Mutating a minibinder against a putative Streptomyces regulatory protein

The target is a putative regulatory protein from Streptomyces.

Target sequence: MGGQVGWPFLTPHARVLAAIARTPDARIRDIAFACQITERTAHTVVSDLERAGFLTRKRVGRRNHYVLHPERGRCHPAEVRLSVPALLVLLTG

Starting binder sequence: MSEEELERYIRALEKLARIAEKTDNPNMRALFWILIRMLREYGFSEEEWAEIEAAAEAEAESEREVLKRYFAAMARMFRRRLERRRRRAAQ

The two are predicted to dock like this:
Amino acid sequence: MGGQVGWPFLTPHARVLAAIARTPDARIRDIAFACQITERTAHTVVSDLERAGFLTRKRVGRRNHYVLHPERGRCHPAEVRLSVPALLVLLTG
Amino acid sequence: MSEEELERYIRALEKLARIAEKTDNPNMRALFWILIRMLREYGFSEEEWAEIEAAAEAEAESEREVLKRYFAAMARMFRRRLERRRRRAAQ
């Protein structure tokens, strides 16, 4: 896989989680655009993150509002793998 | 973990300590906690983590200070590993 030397590729899950942290009222299409993924993939990834416990969403007017839950998320669930190098790159960039 | 990887982790963690100290965004602080939990399970022995936790949580006055201390303590732990590795290679 291509990418920066010494860092693994950023997973869609890490990119989506970071995008939501920055913009908790983003629409799915905004997430998809920011993360360079399809809307279908964005829907799936958000659902994966919610199921793993990293976030919840509620409807506020015409938009979802997301809340991150640091204590709940399963760092090593079978369906969601967040990469430490990926998060480090996202948070220090 | 290679020496180059250790150096990259040290630099990133030291930068995160500075960023965490200045962060007012609660969602970003939540993401920092997620990263800390991942690092606990991924990068440190239980003995190392006990030392990191003690340094980070002793008499802390704010969440931002605790986050800063976690990242700084982890960086110090990786720096000790790097120094030990370099000492052994020099023998």

All structures here are computed, and every effect on binding is a prediction drawn from them, not a measurement.

The first mutant carries F32L, in the binder's helix 2, where F32 rests against target L91. Judged against the starting design, our initial baseline, F32L confers diminished predicted binding. Leucine only grazes L91, and although binder N27 gains backbone hydrogen bonds to target Y66 and L68, these apparently do not make up for losing the larger ring. The baseline stands.

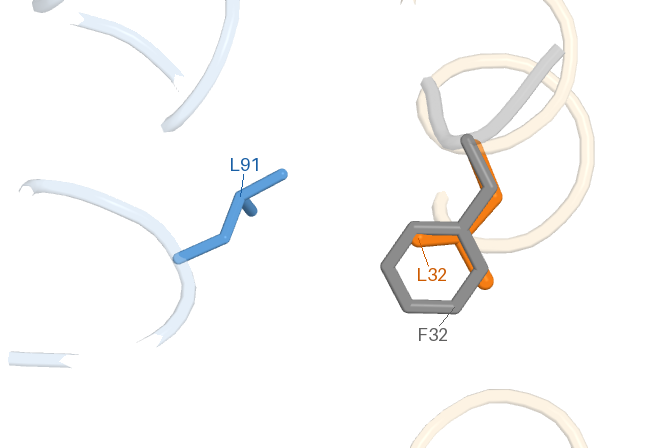
Binder F32L beside target L91, with the old side chain gray, the new one orange and target residues blue. Throughout, dashed lines are the polar contacts of just the one model drawn; the text follows the consensus of the predictions, so the two can differ.

The next mutant combines L6I, R8E and A17E in helix 1 with I34N in helix 2. Binder R8 touches target W7, I34 lies against target F54 and P70, and L6 and A17 make no steady contact. Following these mutations, predicted binding is greatly reduced, and they are dropped. No reliable complex emerges. A polar asparagine may suit the nonpolar F54 and P70 poorly, but its effect cannot be separated from the others.

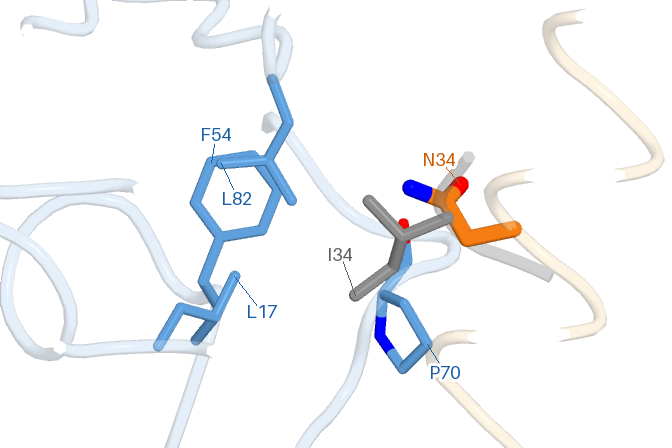
Binder I34N with target L17, F54, P70 and L82.

A12Y and L31E alter both helices. Binder A12 meets target L88, while L31 nestles among target L17, A18, A21 and L91. With these mutations in place, modeled binding is far weaker than for the baseline, which is kept. The binder's placement becomes uncertain. Burying a carboxylate among hydrophobic side chains is a likely cost, though the bulky tyrosine may contribute.

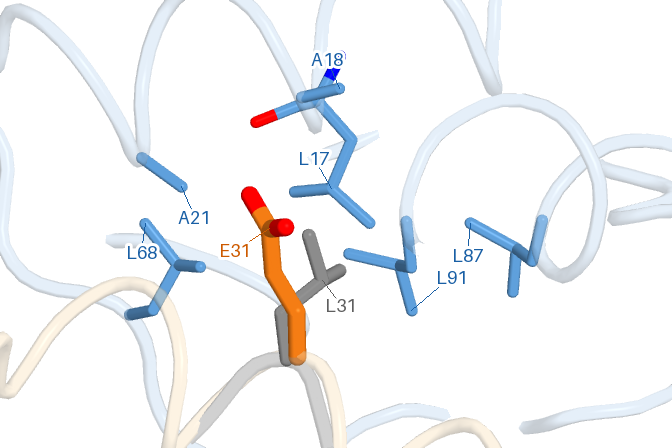
Binder L31E, overlaid on the earlier pose, with target L17, A18, A21, L68, L87 and L91.

E41Y changes a helix 2 glutamate that only brushes target C75. The prediction: a better binder, and the new baseline. Tyrosine settles against C75, probably because its broad ring covers this target loop better than a flexible, charged side chain does.

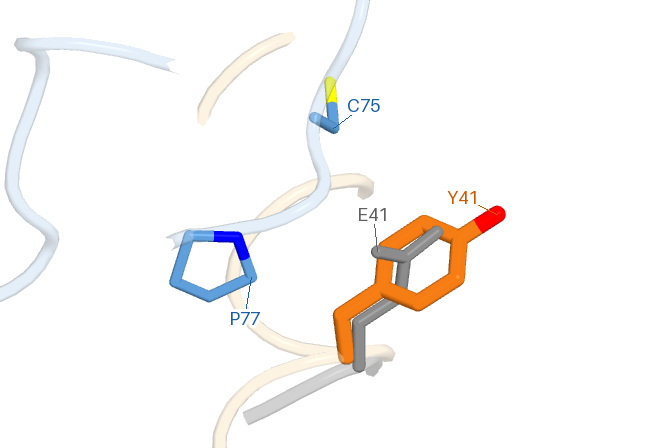
Binder E41Y with target C75 and P77.

A12G and I34L change the binder residues facing target L88 and the F54 and P70 pair, respectively. This variant is predicted to show weaker binding than the baseline, and is set aside. G12 barely reaches the target, while L34 keeps P70 but trades F54 for P77 and L87. Some neighbors gain contacts, but binder L31 loses target A18. Either glycine's poor helix propensity or leucine's different branching could be responsible.

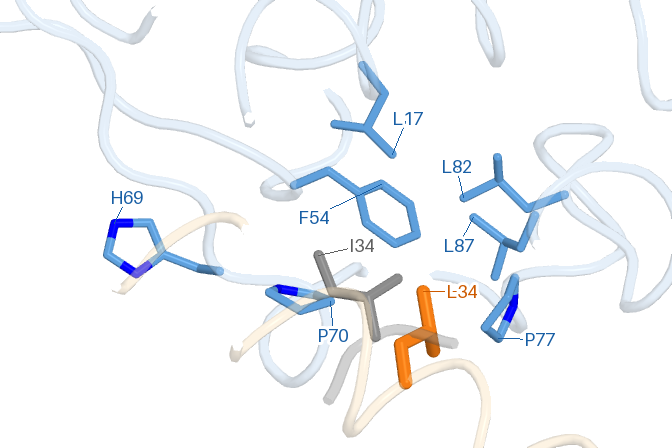
Binder I34L with target F54, P70, P77, L87 and nearby residues.

Another mutant joins R11L, L39N, Y41F and Y42F. Binder R11 has no steady partner, Y41 touches target C75, and L39 and Y42 both contact target V84. The modeled complex suggests that these mutations greatly loosen binding, so the baseline remains. L11 stays unengaged, N39 hardly touches V84, F41 loses steady contact, and F42 moves to target V80 and R81. Thinner coverage of C75 and V84 may explain the result.

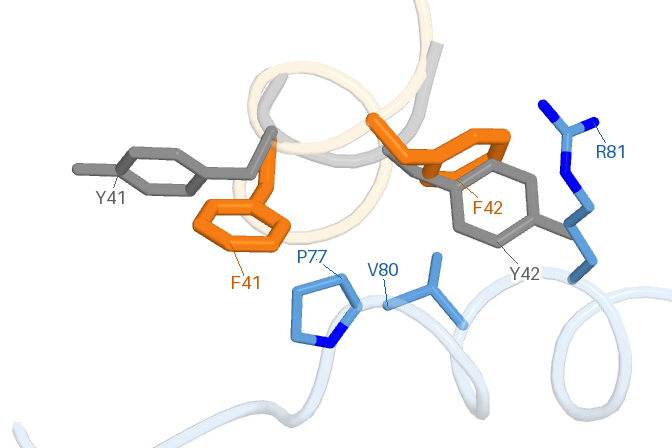
Binder Y41F and Y42F near target P77, V80 and R81, with the old binder overlaid on the new pose.

Y9F, N27Q, M28A and I34T come next. Binder Y9 contacts target W7 and L88, N27 and M28 meet target A21, and I34 meets F54 and P70. Judged against the baseline, the set confers sharply diminished predicted binding and is discarded. There is no dependable pose to inspect. Shortening residues 28 and 34 removes nonpolar surface, one possible cause among several.

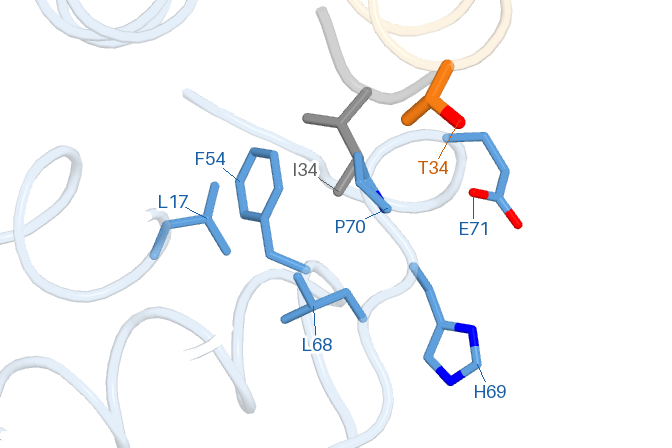
Binder I34T with target F54, P70 and nearby residues.

N27V and M38G both lie in helix 2, where N27 touches target A21 and M38 reaches target C75, L82 and V84. Following these mutations, computed binding is much reduced, and neither is kept. The binder finds no convincing position. Glycine would both vacate the space methionine fills and destabilize the helix, although N27V may share the blame.

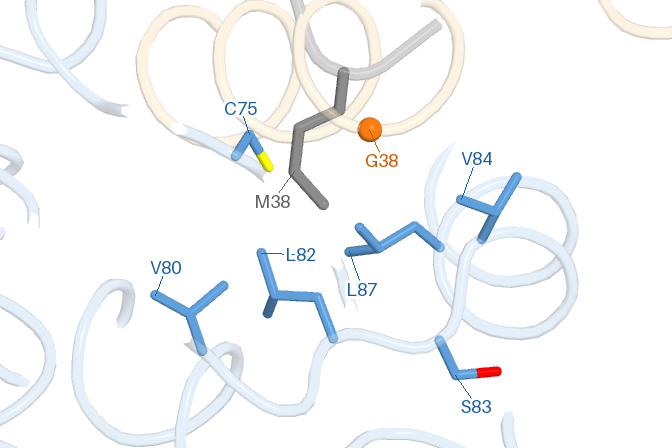
Binder M38G with target C75, V80, L82, S83, V84 and L87.

I34L is now paired with L39R, changing the binder's contacts with target F54 and P70 and with target V84. With both in place, predicted binding is weaker than for the baseline, which stands. L34 retains only P70, and R39 has no steady partner, probably because arginine suits a valine surface poorly. In both I34L mutants, F54 is lost and binder L31 leaves target A18, hinting that isoleucine's shape matters.

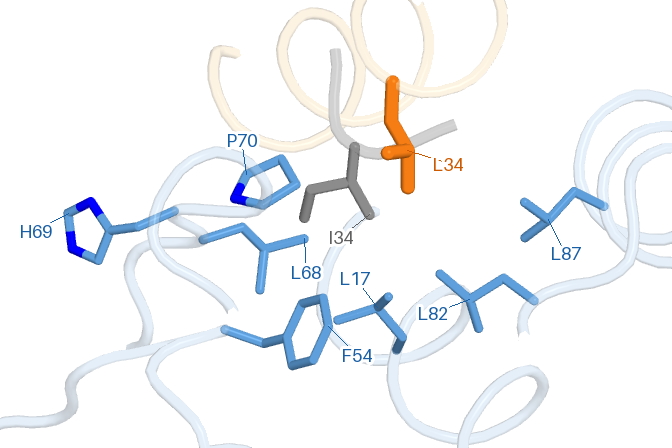
Binder I34L with target F54, P70 and surrounding residues.

A12K and W33V replace a binder alanine against target L88 and a tryptophan against target P70. The prediction: a better binder, so both enter the baseline. K12 spans target L88 and T92, V33 still touches P70, and binder N27 and Y41 pick up target L68 and P77. Lysine's long hydrocarbon stem plausibly adds packing, and a large ring seems unnecessary at 33, but neither mutation is tested alone.

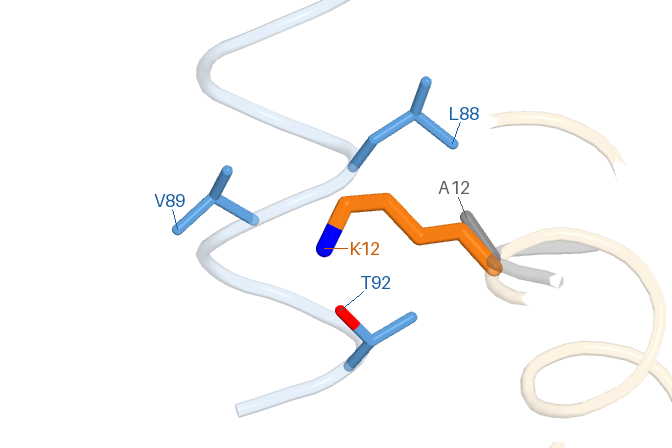
Binder A12K with target L88, V89 and T92.

The following mutant carries L13M, K22Q, M28E and F32L. Binder L13 skims target L88, K22 has no steady contact, M28 touches target A21, and F32 touches L91. This variant is predicted to bind more strongly than the baseline, and replaces it. M13 and Q22 behave much as their predecessors do, E28 grazes L91, and L32 now sits against it. Binder K12 gains a hydrogen bond to target T92, while L16 and L39 lose target L91 and V84. These contacts do not clearly explain the gain. F32L is unfavorable alone in the starting design, so either its effect depends on context or its companions outweigh it.

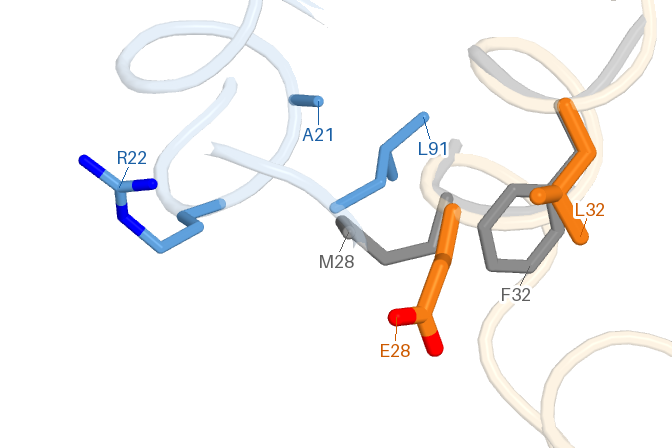
Binder M28E and F32L with target A21, R22 and L91.

R85E reverses a charge in binder helix 4, at a position without steady target contact. The modeled complex suggests that R85E leaves binding essentially unchanged, and the baseline is retained. Glutamate also makes no contact, consistent with a site away from the interface.

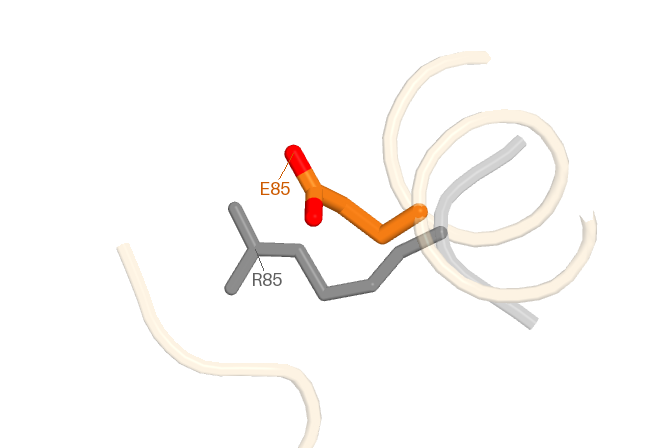
Binder R85E, with no target residue close enough to draw.

L31F enlarges the binder residue seated among target L17, A18, A21 and L91. Judged against the baseline, L31F confers greatly diminished predicted binding and is not adopted. The binder shifts: F31 keeps L17 and A18 but turns to target W7, L10 and A14, and binder Y9 and K12 lose L88. The ring is probably too large for the original site, so hydrophobicity alone seems insufficient.

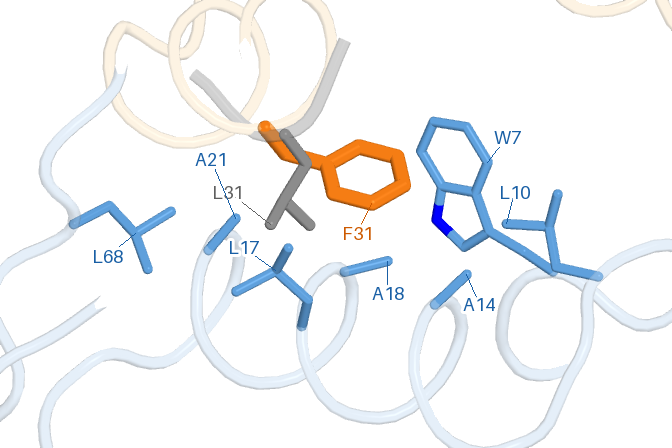
Binder L31F with target W7, L10, A14, L17, A18 and neighbors, with the old binder overlaid on the new pose.

L16N changes a helix 1 leucine that leans on target T92. Following L16N, modeled binding is greatly reduced, and leucine stays. N16 makes no steady contact, and the binder moves, separating its K15 from target T92 and its L31 from L91. Leucine may therefore hold its neighbors in position, a role that a shorter, polar side chain would fill poorly.

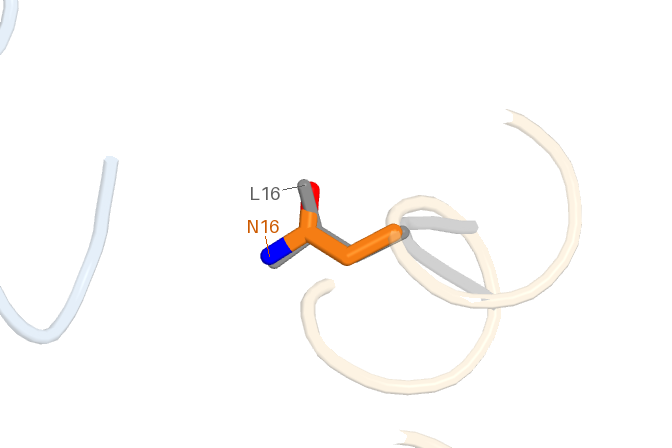
Binder L16N, with the old binder overlaid on the new pose and no target residue close enough to draw.

Y9V and L35W alter binder residues facing the same target helix: Y9 touches L88, and L35 touches L87, L88 and L91. With both in place, predicted binding is weaker than for the baseline, which is kept. In a shifted pose, V9 meets target L91 and W35 meets L90, while binder K12 and K15 lose their hydrogen bonds to T92. Tryptophan may crowd the leucine cluster, though shrinking residue 9 could also matter.

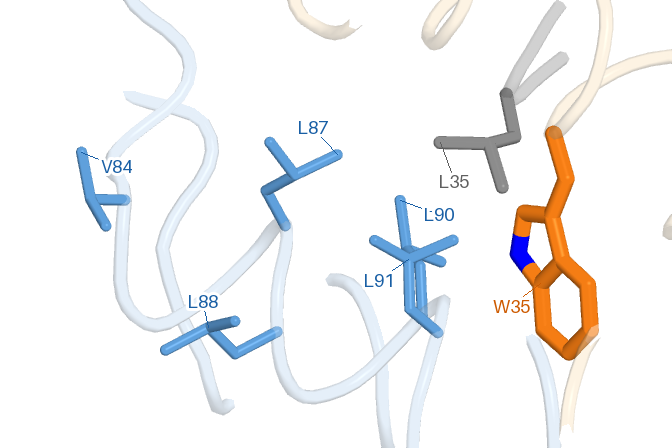
Binder L35W with target V84, L87, L88, L90 and L91.

K12A, I34F, Y41E and E83R are made together. Binder K12 engages target L88 and T92, I34 meets F54 and P70, Y41 lies along C75, H76 and P77, and E83 has no steady partner. The prediction: a far worse binder, leaving the baseline intact. No trustworthy pose results. Undoing the earlier mutations at 12 and 41 probably costs contact, and phenylalanine may overfill position 34.

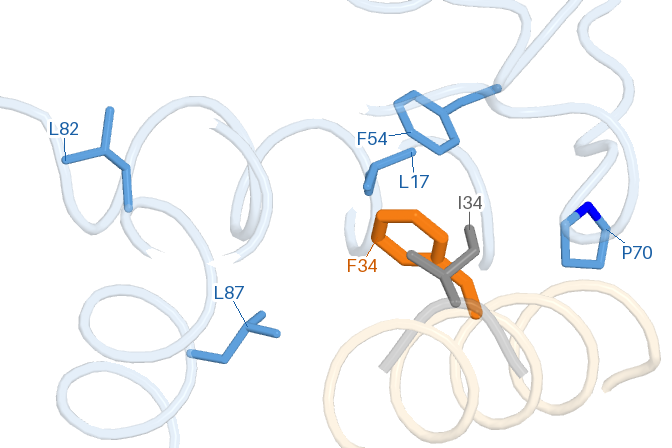
Binder I34F with target L17, F54, P70, L82 and L87.

R8T and K15T both lie in helix 1. Binder R8 now has no steady contact, whereas K15 touches target T92 and hydrogen bonds to its backbone. This variant is expected to bind on par with the baseline, so it is not adopted. T8 stays free, T15 touches T92 without the hydrogen bond, and binder L32 loses target L91. Those lost interactions appear dispensable here.

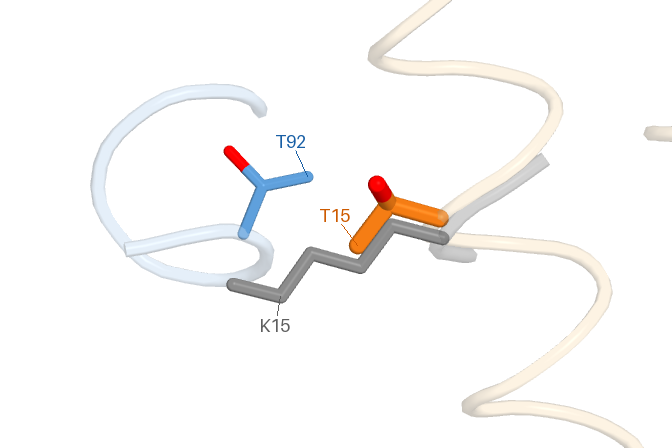
Binder K15T with target T92.

The best design overall carries A12K, L13M, K22Q, M28E, F32L, W33V and E41Y. It is predicted to bind far better than the starting design, with a confidently modeled interface.

Final binder sequence: MSEEELERYIRKMEKLARIAEQTDNPNERALLVILIRMLRYYGFSEEEWAEIEAAAEAEAESEREVLKRYFAAMARMFRRRLERRRRRAAQ

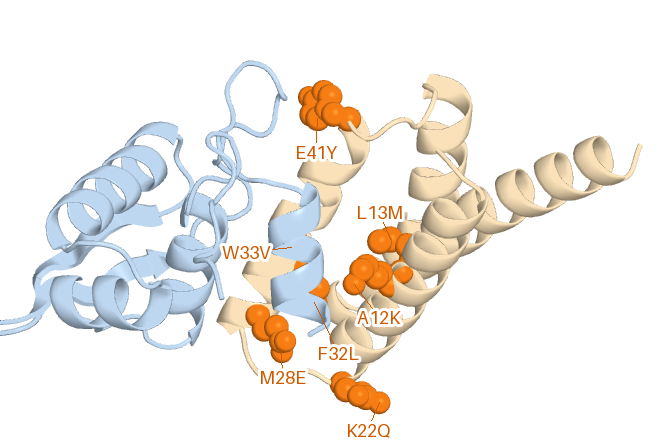
The final complex, with the target pale blue, the binder pale orange and side chains that differ from the start as orange spheres.

For this target, the predictions favor closely fitted aliphatic side chains along binder helix 2: leucine at 31 among target L17, A18, A21 and L91, isoleucine at 34 against F54 and P70, leucine at 35 against L87, L88 and L91, and methionine at 38 between C75 and V84. The evidence is firmest for 31, since the others change only in combinations. Tyrosine at 41 is favored over glutamate along the target's C75 to P77 loop, and the best design keeps Y42 against V84.

In binder helix 1, the predictions favor leucine at 16 beside target T92 and, less certainly, tyrosine at 9 and lysine at 12 over target L88. Binder positions 8, 15 and 85 appear tolerant. The predictions argue against polar or charged side chains at 16, 31, 34 and 39, glycine in the interface helices, and aromatic rings at 31, 34 or 35, where the existing side chains already seem to fit.